# A nanobody against mannose-1-phosphate guanylyltransferase/mannose-6-phosphate isomerase

The starting design is a 122-residue nanobody that sits across strands and loops of its target, mannose-1-phosphate guanylyltransferase/mannose-6-phosphate isomerase.

Target: MQGFVDNIEALTEQNEDFRRVLYTGHNLQLVLMTLQPGDEIGEEVHDDRDQFFRIEVGSGEIWIDGKANQVKADDGIIVPQGASHNVVNTGKEPLRLYTIYGPPEHIDGTVHATAADAETGHEHFDGKTTE

Starting design: QLQLVESGGGLVQPGGSLRLSCEASGFSVSTSYHGWYRQAPGKQRELVAFIFIAGSTYYADSVKGRFTISRDNAKNTVYLQMNSLRPEDTAIYYCATRLPLDDDSGELPEYWGKGTPVTVSS

Co-folded model of the target and the binder:
Amino acid sequence: MQGFVDNIEALTEQNEDFRRVLYTGHNLQLVLMTLQPGDEIGEEVHDDRDQFFRIEVGSGEIWIDGKANQVKADDGIIVPQGASHNVVNTGKEPLRLYTIYGPPEHIDGTVHATAADAETGHEHFDGKTTE
Amino acid sequence: QLQLVESGGGLVQPGGSLRLSCEASGFSVSTSYHGWYRQAPGKQRELVAFIFIAGSTYYADSVKGRFTISRDNAKNTVYLQMNSLRPEDTAIYYCATRLPLDDDSGELPEYWGKGTPVTVSS
């Protein structure tokens, strides 16, 4: 197996897709996200996973169990399983981040070019890893 | 001038329903973030429901499945549909909005209505 070794900051800064799955292991899934101003990931609860976020560009909010938290570049975030959450771009520039699901949430190789595509293209991890 | 006017409060029996309205003027509800908050006597104000610009919603655990926040862009109004009301829902309900400003901080100023009282009592 080769794993994943790359400059995640650079990949996150270059990403134009709302969601792009980069690597899917059995217990961790690395995903790039870019939210345009006013976009959101969407209010949700993950009953069976924790989720880590790292903000690389821009600013916005993460709501965790109804509490808004301001976030900006270089911030790290952990949402524990069972917590309600939503990431929202409240700024004027793209919010560029990467996230790690533990365990995976999305089908390996999923790309949603826009927030609208993500809303209509619902999918869930099917057990198939990158390797 | 930015203005929020709540209406639809009143006295209702347990198990009943009310629909609160928050009419906005001076800005569009479609491009703003909206919340309903409530404050019972002697208690801190709490968030009840919130609607984001992109349309997703948040609900406090105490109201999930009973309350629904929505907006009507044509009427420039945000609603809170309250079903299966309980005595513990008795409070003054406030509409609040957070407007995106022309800055890059990600922070949003808040604007509040005057509140509409709701009493749930047999």

Numbering is sequential along each chain, not by an antibody scheme. The binder's L47, F50 and F52 gather around target W63, while CDR2 positions 54 to 56 hydrogen-bond to target E40. Binder Y33 covers target V88 and T90, and in CDR3, R98 and D102 form salt bridges with target E61 and K92, respectively.

All structures and effects on binding are computed predictions, not measurements.

## I to M at position 53

Modeled here is I to M at position 53, which appears to enhance binding and is carried forward. Either CDR2 side chain only grazes target G38, so the contacts do not explain the gain.

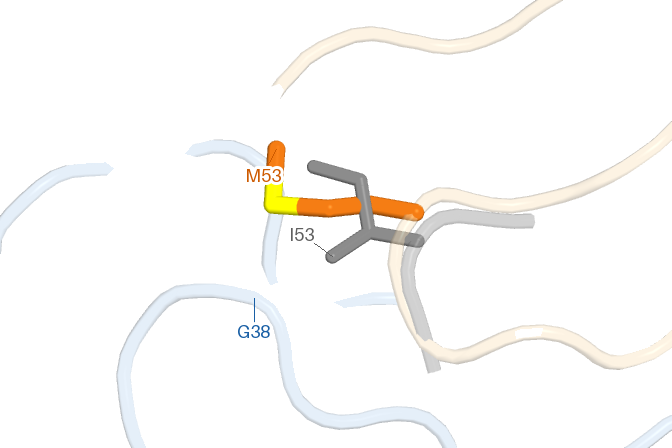
I to M at position 53 near target G38, with the old side chain gray, the new one orange and target residues blue. Only one of the repeated predictions is pictured each time, with dashes for its possible hydrogen bonds; the text goes by what most predictions agree on, which may be fewer bonds.

## D to W at position 102

In silico, affinity declines with D to W at position 102, so D stays. Tryptophan turns a marginal contact with target K92 into packing and a backbone hydrogen bond, but binder G106 loses its backbone bond to target T90, which may cost more.

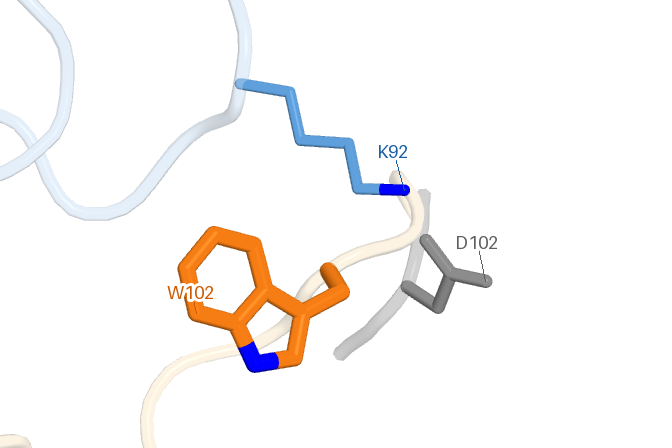
D to W at position 102, with target K92.

## A to N at position 54

The variant with A to N at position 54 is predicted to bind far less strongly than the running best. Alanine rests against target E40, whereas asparagine yields no reliable placement of the binder, perhaps for lack of room.

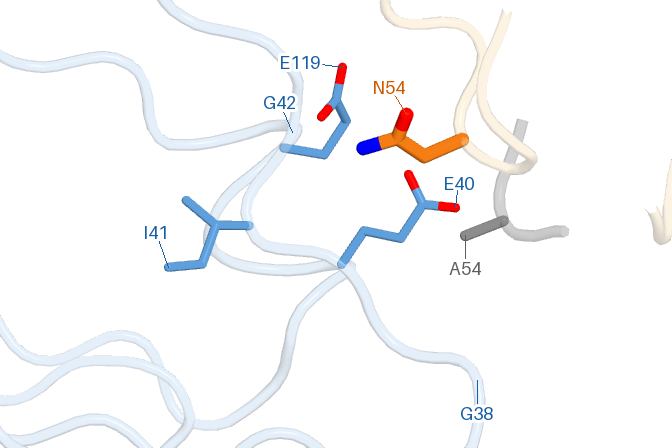
A to N at position 54, with target G38, E40, I41 and G42.

## A to F at position 54

If you swap A to F at position 54, predicted binding drops sharply. Again the complex cannot be modeled with confidence. Since polar and aromatic replacements both suffer, size is the likelier problem.

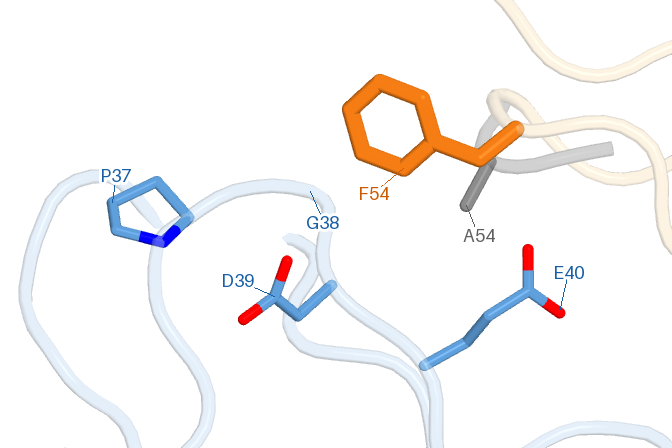
A to F at position 54, with target P37 through E40.

## P to K at position 109

As modeled, P to K at position 109 appears to strengthen binding, and it joins M53 in the running best. Neither residue keeps hold of the target, but binder Y33 regains a contact with target T90 lost in the first swap. Removing proline may let CDR3 settle differently.

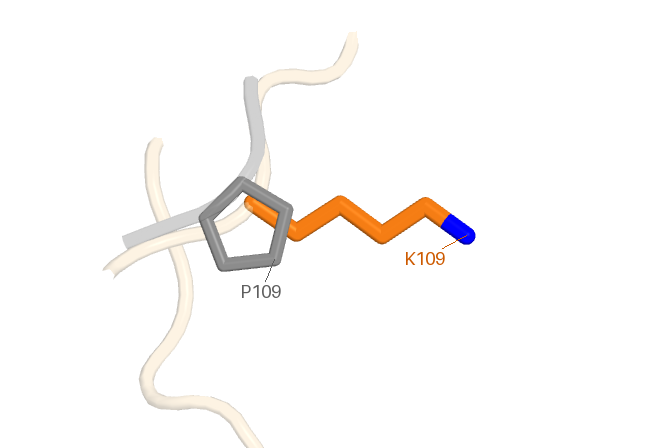
P to K at position 109, with no target residue close enough to draw.

## D to W at position 102, with K109 present

Computed affinity with D to W at position 102 is now on par with the running best, which stays unchanged. A salt bridge to target K92 gives way to packing against target P37, T90 and G91, while binder D103 bonds to K92 backbone to backbone. Binder Y33 leaves target V88, and the exchanges seem to cancel.

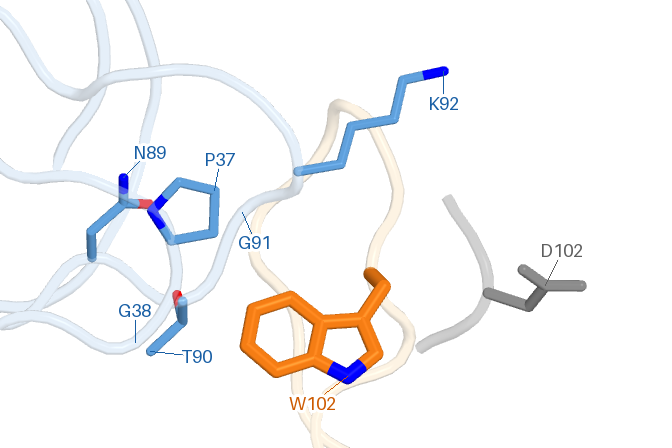
D to W at position 102 near target P37, T90, G91 and K92, with the old binder laid onto the new pose.

## A to K at position 54 and S to T at position 105

Combining A to K at position 54 with S to T at position 105 seems, by prediction, to weaken binding greatly. Lysine forms a salt bridge with target D39, but binder S56 loses its backbone bond to target E40 and its bond to target N86. Threonine keeps serine's backbone bond to target S59, so suspicion falls on lysine, though neither swap is isolated.

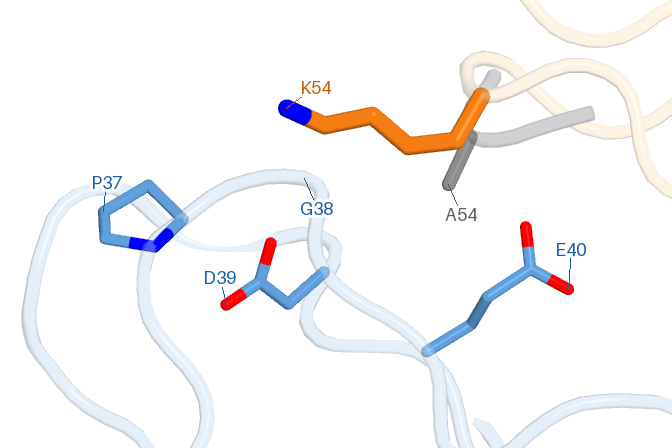
A to K at position 54, with target P37 through E40.

## L to G at position 101

Swap L to G at position 101, and expected binding stays put, so L remains. Both residues only brush target K92, suggesting that this side chain contributes little.

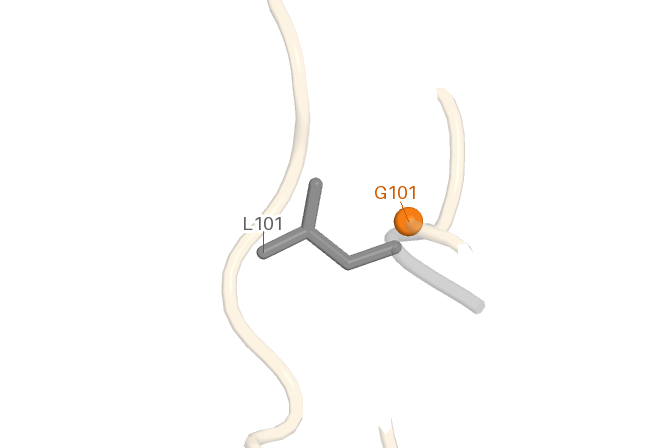
L to G at position 101, with no target residue in drawing range.

## Y to R at position 33

The modeled swap of Y to R at position 33 appears to impair binding severely. The CDR1 ring lies against target V88 and T90, whereas arginine only skims target N89 and T90, and binder S56 loses its backbone bond to target E40. A flexible, charged chain probably covers this uncharged patch poorly.

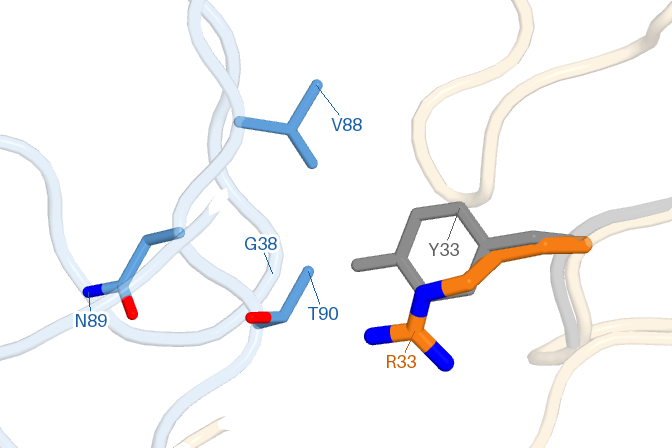
Y to R at position 33, with target V88, N89 and T90.

## A to N at position 54, with K109 present

In silico, A to N at position 54 leaves affinity far below the running best. Asparagine hydrogen-bonds to target E40, but binder S56 loses its backbone bond to that residue and its bond to target N86. The extra bulk may displace the loop.

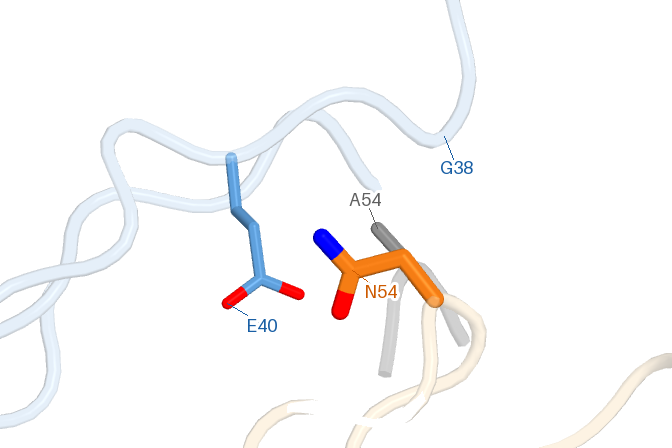
A to N at position 54, with target G38 and E40.

## L to I at position 99 and D to W at position 102

The variant with L to I at position 99 and D to W at position 102 is predicted to bind more strongly, and becomes the running best. Tryptophan again covers target P37, T90 and G91, and binder D103 pairs with the backbone of target K92. Binder S56 gains a bond to the backbone of target E43, and binder Y58 reaches target S84.

Tryptophan alone is neutral in this background, so I99 seems to matter despite making no lasting target contact, perhaps by shaping CDR3.

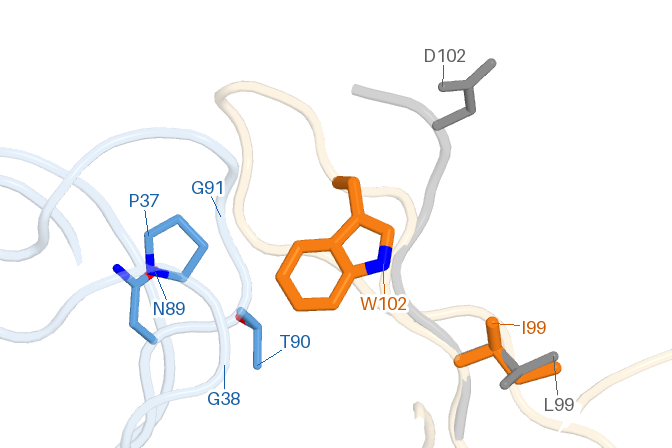
L to I at position 99 and D to W at position 102, with target P37, T90 and G91 and the old binder laid onto the new pose.

## S to T at position 56 and W to D at position 102

If you swap S to T at position 56 and W to D at position 102, predicted binding falls steeply. Threonine still hydrogen-bonds to target E40, but lacks serine's backbone bond there and its bonds to target E43 and N86. Aspartate trades the ring's packing for the salt bridge to target K92. Either swap could contribute.

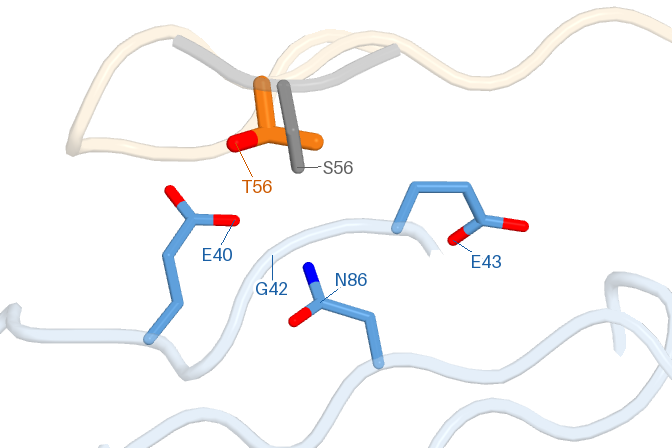
S to T at position 56, with target E40, G42, E43 and N86.

## D to E at position 104

In the model, D to E at position 104 appears to leave binding unaffected, and it is not kept. Both acids bond through their backbone to target S59 and pair with target K92, and neither escapes the like charge of target E93.

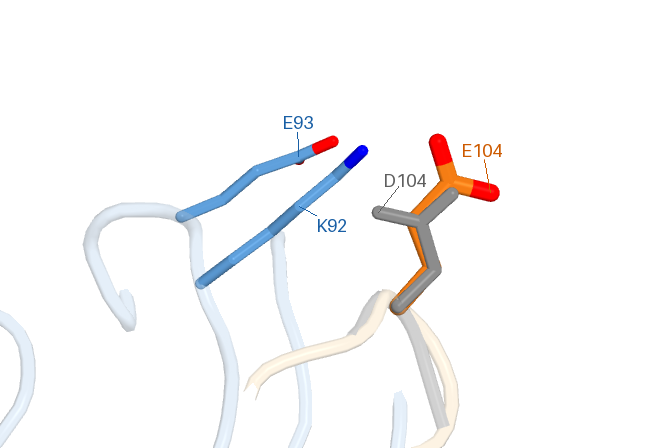
D to E at position 104, with target K92 and E93.

## A to S at position 54

Computed affinity declines with A to S at position 54. Serine makes its own hydrogen bonds to target E40, but binder G55 and S56 lose theirs. Even an added hydroxyl seems to rearrange this network unfavorably.

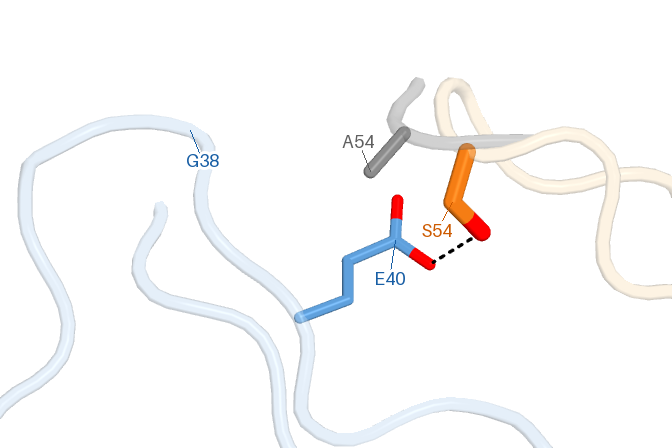
A to S at position 54, with target G38 and E40.

## M to I at position 53 and W to D at position 102

With M to I at position 53 and W to D at position 102, modeled binding seems weaker than in the running best. Packing against target P37, T90 and G91 gives way to the K92 salt bridge, and binder G55 loses its bond to target E40. Position 53 still just grazes target G38, and the two effects cannot be separated.

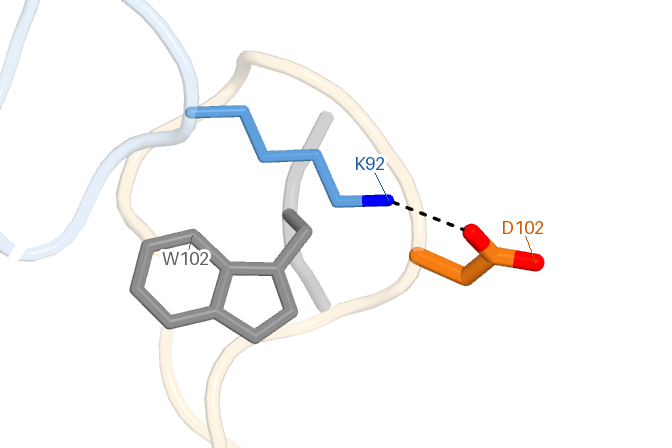
W to D at position 102 near target K92, with the old binder laid onto the new pose.

## W to H at position 102

Swap W to H at position 102, and predicted binding goes down. Histidine leaves target P37, T90 and G91 and hardly reaches target K92, whose backbone bond with binder D103 also goes. This patch appears to favor the broader, more hydrophobic ring.

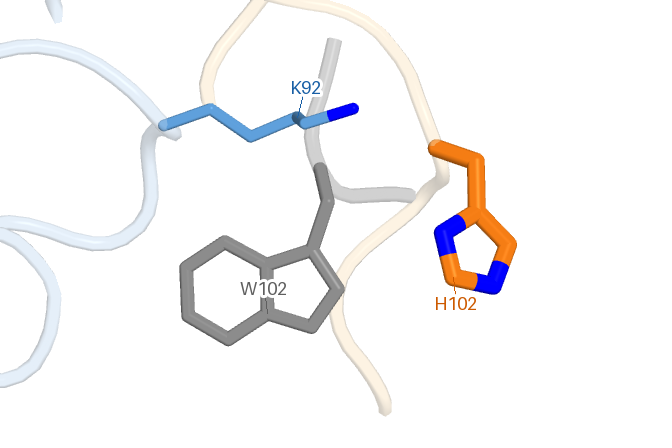
W to H at position 102 near target K92, with the old binder laid onto the new pose.

## Y to D at position 58

Modeling Y to D at position 58 suggests badly impaired binding. Tyrosine lies against target E43, D65, G66 and S84 and bonds to the D65 backbone, while aspartate gives no dependable binding geometry. Losing the ring and putting an acid beside acids are both plausible causes.

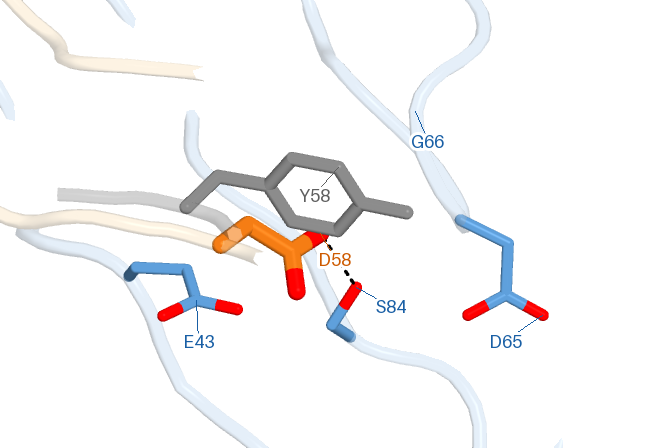
Y to D at position 58, with target E43, D65, G66 and S84.

## T to N at position 57

In silico, affinity with T to N at position 57 is level with the running best, so T stays. Each makes only glancing contact with target E43, which fits a peripheral role.

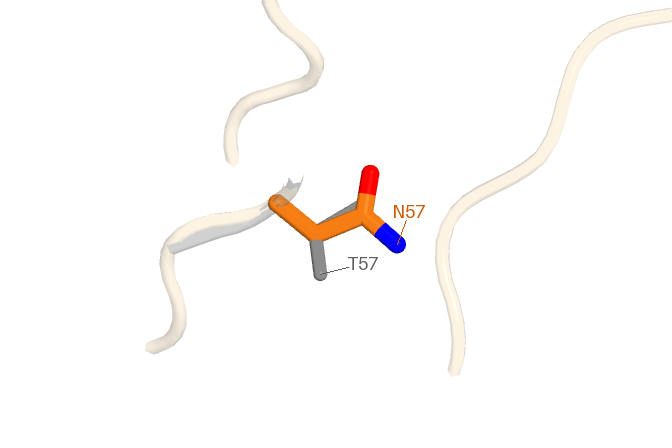
T to N at position 57, with no target residue near enough to show.

## The best design and what this target wants

The best design carries I to M at position 53, L to I at position 99, D to W at position 102 and P to K at position 109. It is predicted to bind far better than the start, with a confidently modeled interface.

Final design: QLQLVESGGGLVQPGGSLRLSCEASGFSVSTSYHGWYRQAPGKQRELVAFIFMAGSTYYADSVKGRFTISRDNAKNTVYLQMNSLRPEDTAIYYCATRIPLWDDSGELKEYWGKGTPVTVSS

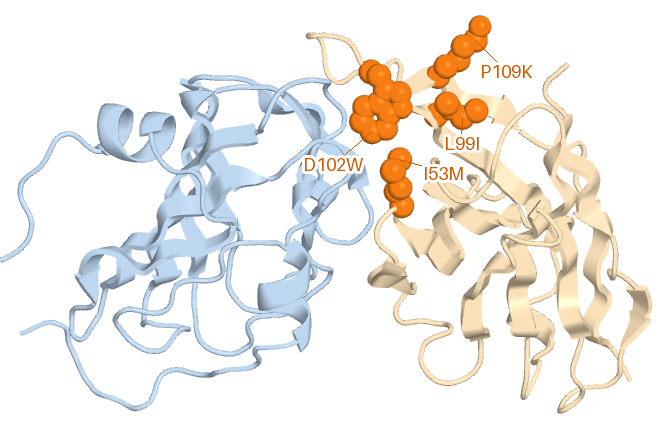
The final complex, with the target pale blue, the binder pale orange and side chains that differ from the start as orange spheres.

The predictions favor a compact CDR2 turn against target E40: alanine at binder position 54, with G55 and S56 supplying hydrogen bonds. They also favor large aromatics, with binder Y33 on target V88 and T90, Y58 beside target E43 and D65, and W102 over target P37, T90 and G91. That tryptophan does best alongside binder I99 and K109, which, like M53, seem to help indirectly.

Binder F50 and F52 on target W63, and binder R98 paired with target E61, persist from start to finish but are untested. Binder positions 57, 101 and 104 tolerate the swaps tried. The predictions argue against enlarging position 54, putting arginine at 33 or aspartate at 58, or shrinking W102 to histidine, and against new polar contacts that come at the expense of the CDR2 bonds to target E40.